# A minibinder at the surface of ribosomal protein bL25

The starting design is a helical minibinder of 71 residues that sits against strands and loops of the large ribosomal subunit protein bL25 from Chlamydia abortus. All structures and outcomes here come from computation, not from experiment.

Target sequence: MELVVTSRETDKKSLLKKIRQTGGIPAVIYSGGKSLANIVVDAHVFSKFLSSLESGALSSTIFSLSYEGRTIKALVKDIQYHVTSYRVIHLDFEELIEDRDVKLKIPIRCINAVDCVGVKLGGSLRQVIRALRVVCKPKDIVPYLELDVRSLGLSQTRKLSDIQIPAGLRPITPLKEVAVTVSRR

Starting binder sequence: SRRLFELLERMEEDGIYSVDQVEEVIRRLVENADEEERERLREMLERFRRSAGDDDEEVARVIEYFLRILA

A model of the two together, with the target as the first chain:
Amino acid sequence: MELVVTSRETDKKSLLKKIRQTGGIPAVIYSGGKSLANIVVDAHVFSKFLSSLESGALSSTIFSLSYEGRTIKALVKDIQYHVTSYRVIHLDFEELIEDRDVKLKIPIRCINAVDCVGVKLGGSLRQVIRALRVVCKPKDIVPYLELDVRSLGLSQTRKLSDIQIPAGLRPITPLKEVAVTVSRR
Amino acid sequence: SRRLFELLERMEEDGIYSVDQVEEVIRRLVENADEEERERLREMLERFRRSAGDDDEEVARVIEYFLRILA
């Protein structure tokens, strides 16, 4: 996802309010645990992108931030929302550095759920764990992991170990944990 | 309220949030919840706790605190 961002001054409350009133989202880019830049993101562009995303996909989305003639690749690490309007009011980005490990959550998609044996028998598919927390290099980031539930019958489960995890991803979440179950209604 | 439940669900589904804001949203829901909403909130917090795992200690601690209050 490509975003054109502009630099801004430091975090004064009156300035942040003005930015939001003029259609911006105040944000910070972090690198190496330190603040690299204070920026403004276009609220309409970001909100439109969010509405197009599949559930849980944001945490694994790589953003290309066009900042002062440079491109900074980053993940969103923190969001603050306005609790009554649902608008995004602040963002934190973490810069992706090619040779440096990053921790992130990669969403797990259940595939072939329409054909799930247990669901056809009247059960309910219940996803207990929706993402796998991993450590990897930026080049190894994938947008999602697939978990096939076609053959899952009533009262059966799939574990995180049943996912085919691409090379380069080192799971943090214990793989023995149950990810999906089919329960009786 | 309905909006606050939707926001909390979005935070859990995306896995991206400010822990202070998660706490604020849960607190507001607890303060205003009727019996039906308390049960819905408990179920949602249990799901959120599983999503956070043990890796996100700060949010896990917040969620566990409110689960005890709702028990």

The binder's first helix lies against target Y81 and Y86 and forms salt bridges with target R130. The following loop sets binder I16 among target L58, S59 and V76 to I79, while binder S18 pairs backbone to backbone with target I79. Helix 2 meets target Q80, Y81 and V83. Helix 3 and the next loop reach target V128, R130, R133 and I172.

Each step mutates the parent sequence, meaning the best binder so far, and is compared with it.

## The central loop and helix 3

Step 1 changes I to V at position 16 and R to I at position 50. The isoleucine occupies the site around target V76, and the arginine touches target V128 near the positive target R126. The variant is predicted to bind better and becomes the parent sequence. Binder V16 keeps the same neighbors, and I50 meets target I129. Relief of charge repulsion may help, but neither mutation is tested alone.

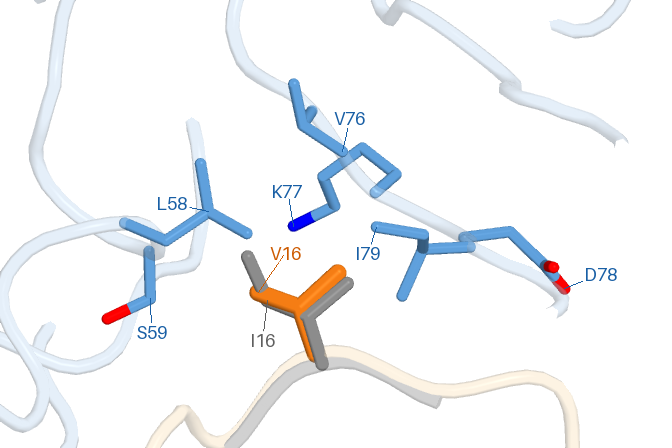
I to V at position 16 beside target L58, S59 and V76 to I79, with the old side chain gray, the new one orange and target residues blue. Each close-up shows one of several predicted models, with close polar atoms joined by dashes; the description keeps to bonds found in a majority of the models.

Step 2 combines D to Q at position 14, which grazes target G56, S59 and Y81, with V to E at position 16, seated against target L58, V76 and I79. Predicted affinity decreases sharply, and both are dropped. The calculation finds no reliable placement for the binder. Burying a charge among nonpolar residues is a plausible cause.

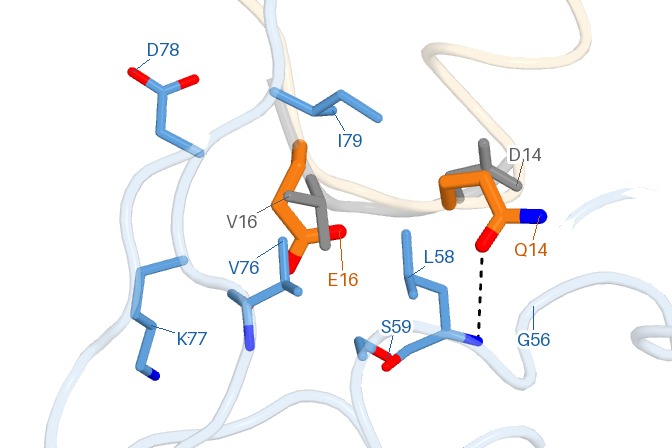
V to E at position 16 and D to Q at position 14, with target G56, L58, S59 and V76 to I79.

Step 3 replaces the same valine alone, V to Y at position 16. Predicted binding is much weaker, so valine stays. Again the binding geometry is uncertain, and the ring is probably too large for the site.

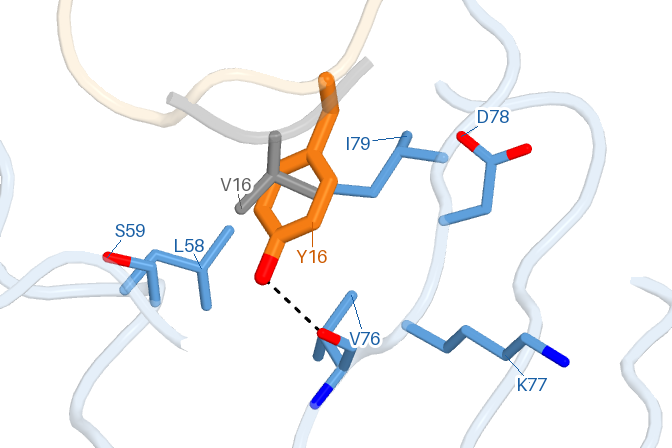
V to Y at position 16, with target L58, S59 and V76 to I79.

Step 4 makes S to Y at position 51 and A to W at position 52. The serine brushes target K105 and R133, and the alanine's backbone hydrogen bonds to that arginine. The pair is strongly disfavored by the calculation and discarded. Binder Y51 reaches target V128 and I129, but W52 loses the bond to target R133. Two large rings may disturb the seating of helix 3.

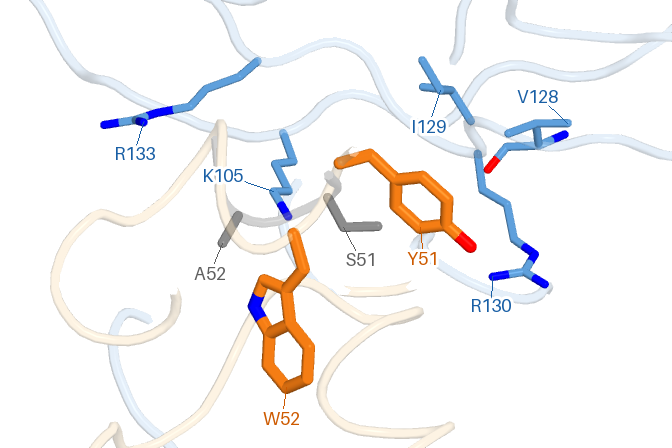
S to Y at position 51 and A to W at position 52, with target K105, V128 to R130 and R133.

## Around the target strand at D78 to Y81

Step 5 is Q to N at position 21, where glutamine rests on target Q80 and Y81 and hydrogen bonds to the latter's backbone. The result is a large predicted gain, and the mutation is carried forward. Asparagine keeps that bond and the target Q80 contact, while binder L4 now meets target Y86 and binder E24 meets target V83. The shorter amide may let both helices settle closer.

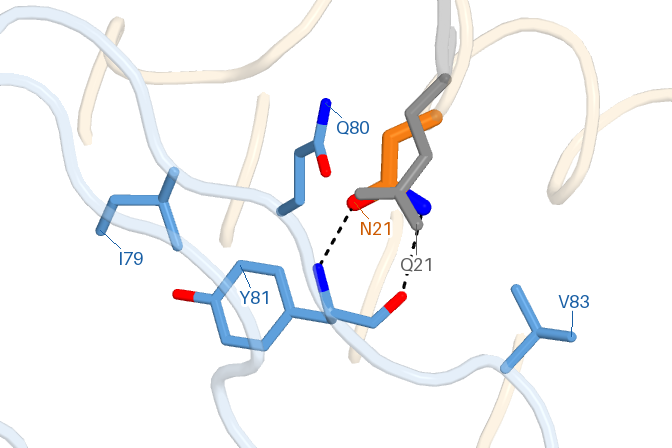
Q to N at position 21, with target I79, Q80, Y81 and V83.

Step 6 pairs N to E at position 21, the partner of the target Y81 backbone, with R to Y at position 47, near the like charge of target R130. A large predicted loss leaves the parent sequence unchanged. No dependable model of the complex emerges. Glutamate lacks the amide's hydrogen bond donor, which could matter, although the tyrosine may also contribute.

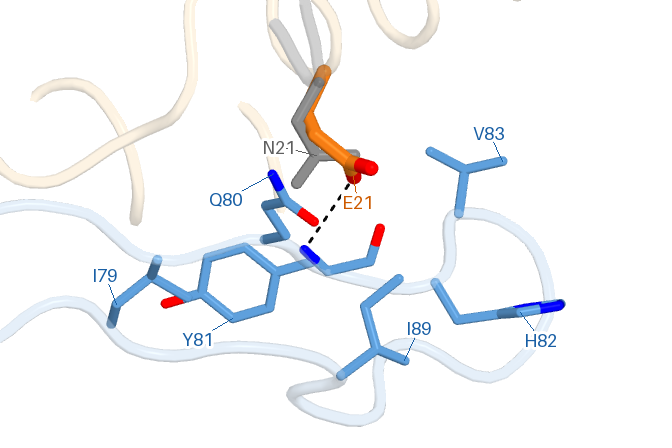
N to E at position 21, with target I79 to V83 and I89.

Step 7 tries V to I at position 16, in the site around target V76, and N to H at position 21, against target Q80 and Y81. This variant is predicted to bind far worse and is set aside. Both new residues keep the old contacts, but binder S18 loses its backbone pairing with target I79. The added bulk may shift the loop off the strand.

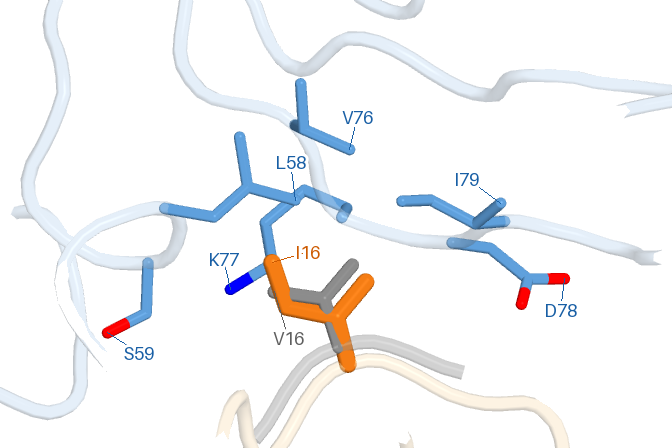
V to I at position 16, with target L58, S59 and V76 to I79.

Step 8 introduces E to M at position 13 and S to N at position 18. The glutamate hydrogen bonds to target S55 and forms a salt bridge with target R130, while the serine pairs with target I79 and touches Q80. Predicted affinity increases slightly, and both join the parent sequence. Binder M13 lies against target S55 and R130, and binder N18 keeps the pairing while adding a hydrogen bond to target D78. That bond may offset the lost salt bridge.

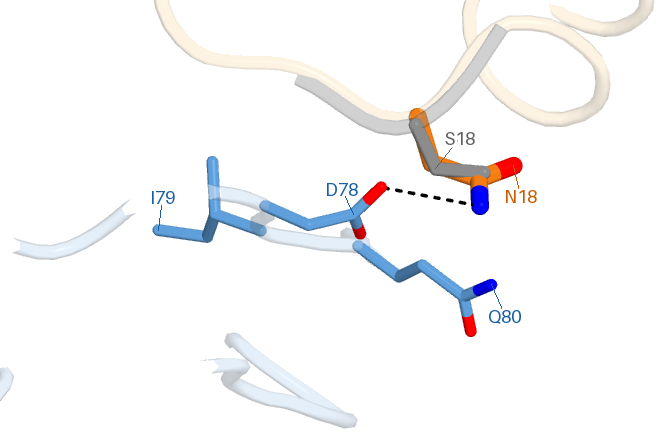
S to N at position 18, with target D78, I79 and Q80.

Step 9 makes N to V at position 18, which bonds to target D78 and I79, and I to R at position 50, now resting on target V128. Predicted binding is weaker, and neither is kept. Valine retains the backbone pairing but loses the bond to target D78, and arginine returns a positive charge near target R126. Either could account for the predicted loss.

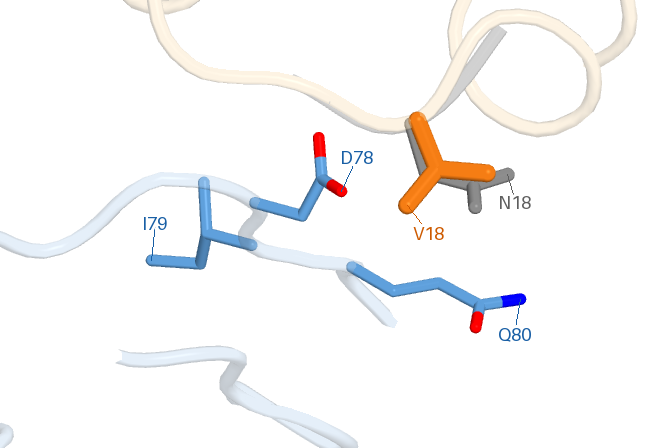
N to V at position 18, with target D78, I79 and Q80.

## The flanking helices

Step 10 changes R to V at position 10, which touches target L50 and bonds to its backbone, and E to M at position 24, against target V83. There is a slight predicted loss, so the parent sequence stands. Methionine keeps its neighbor, but valine only skims target Y81 and seems too short to reach target L50.

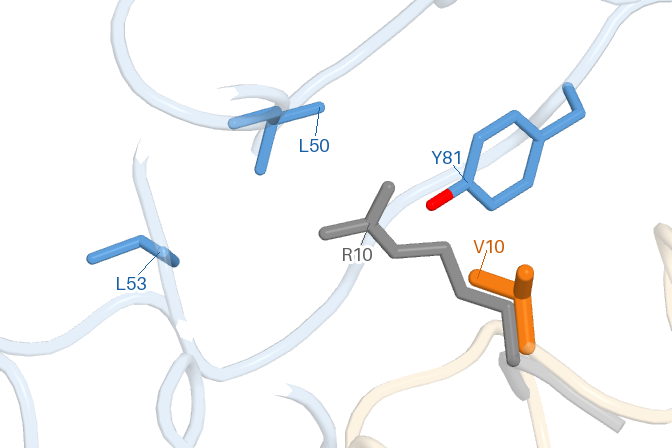
R to V at position 10, with target L50, L53 and Y81.

Step 11 combines R to Y at position 47, near target R130, with D to M at position 55, the salt bridge partner of target R133. The calculation disfavors the pair, and it is dropped. Tyrosine hydrogen bonds to target Q127 and R130, and methionine touches target R133 and I172. Losing the salt bridge and binder R10's hold on target L50 may outweigh these additions.

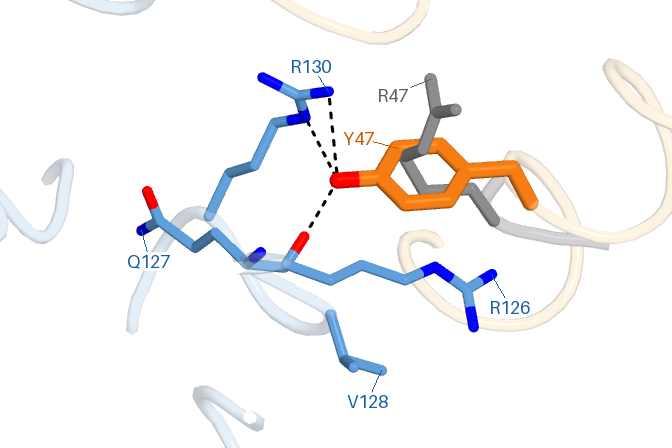
R to Y at position 47, with target R126, Q127, V128 and R130.

Step 12 tests R to P at position 3, lying against target Y86, and A to L at position 52, whose backbone bonds to target R133. Predicted affinity decreases, and neither is retained. Proline still touches target Y86, but binder positions 51 and 52 both lose their bonds to target R133. As in step 4, a larger residue at 52 may fit poorly.

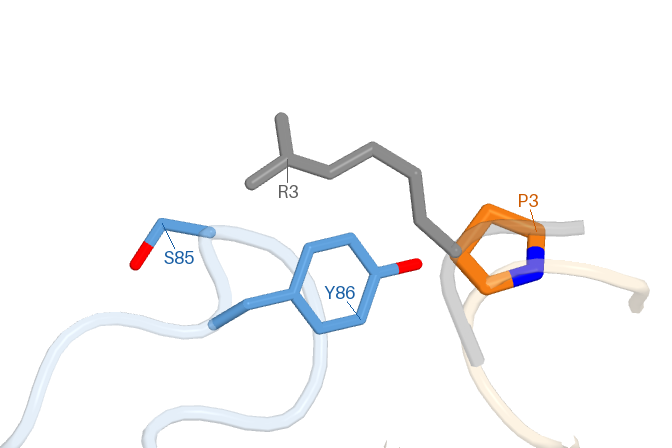
R to P at position 3, with target S85 and Y86.

## Loop positions 15 to 18

Step 13 makes V to L at position 16, touching target S59 and V76 to I79, and E to W at position 24, touching target V83. The variant is predicted to bind much worse and is discarded. Tryptophan stays on target V83, while leucine gains target L58 but leaves D78 and I79. Its extra size may suit the site poorly, though its effect is not isolated.

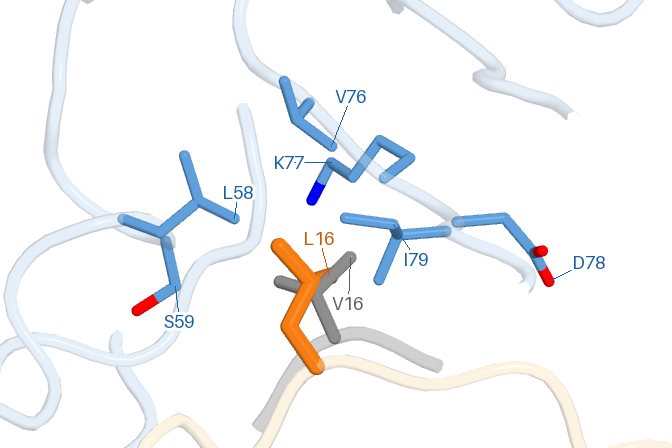
V to L at position 16, with target L58, S59 and V76 to I79.

Step 14 is Y to H at position 17, which has only glancing contact with target K77 to I79 and K105. Predicted binding is far weaker, so tyrosine remains. Histidine gains contact with target D78, while helix 1 loses contacts with target L50 and Y86. The local contacts do not explain so large a predicted loss.

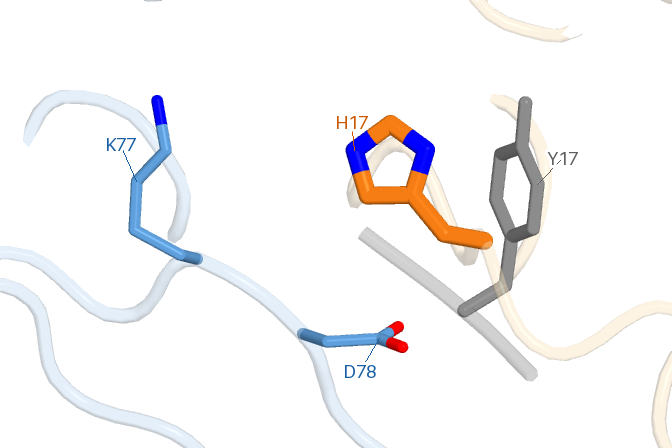
Y to H at position 17, with target K77 and D78 and the old binder overlaid on the new pose.

Step 15 pairs G to D at position 15, scarcely touching target K105, with N to H at position 18, bonded to target D78 and I79. The calculation strongly disfavors the variant, and it is not kept. Aspartate forms salt bridges with target K105 and R133, but histidine loses the bond to target D78, and binder S51 and A52 lose theirs to target R133. The loop may also depend on glycine's flexibility.

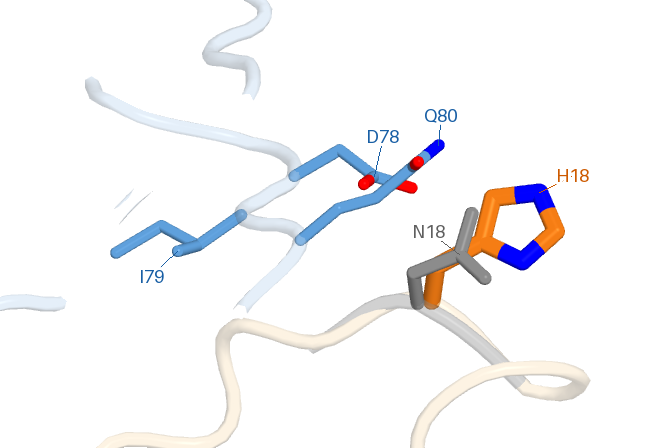
N to H at position 18, with target D78, I79 and Q80.

## The whole interface

The best design comes from step 8 and is predicted to bind far better than the start. It carries M13, V16, N18, N21 and I50.

Final binder sequence: SRRLFELLERMEMDGVYNVDNVEEVIRRLVENADEEERERLREMLERFRISAGDDDEEVARVIEYFLRILA

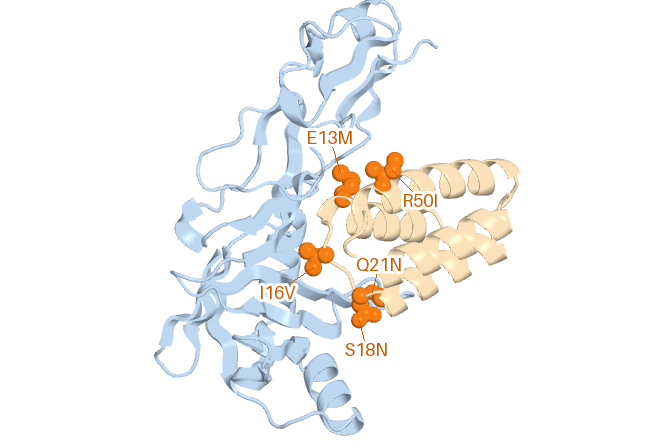
The final complex, with the target pale blue, the binder pale orange and side chains that differ from the start as orange spheres.

The predictions favor a close fit along the target strand from V76 to Y81. That means a small, branched nonpolar residue at binder position 16 and short amides at 18 and 21, with the backbone pairing to target I79 intact. Asparagine at 21 has the clearest support, as the only predicted gain from a single mutation. On the flanks, the favored binder has nonpolar I50 near target V128, a long R10 reaching target L50, and acidic D55 opposite target R133, although this evidence comes from paired mutations.

The calculations argue for keeping binder Y17 and, less directly, G15 and a small residue at 52. They disfavor charge or bulk at position 16, and variants that add contacts at the expense of existing bonds to target D78, I79 or R133.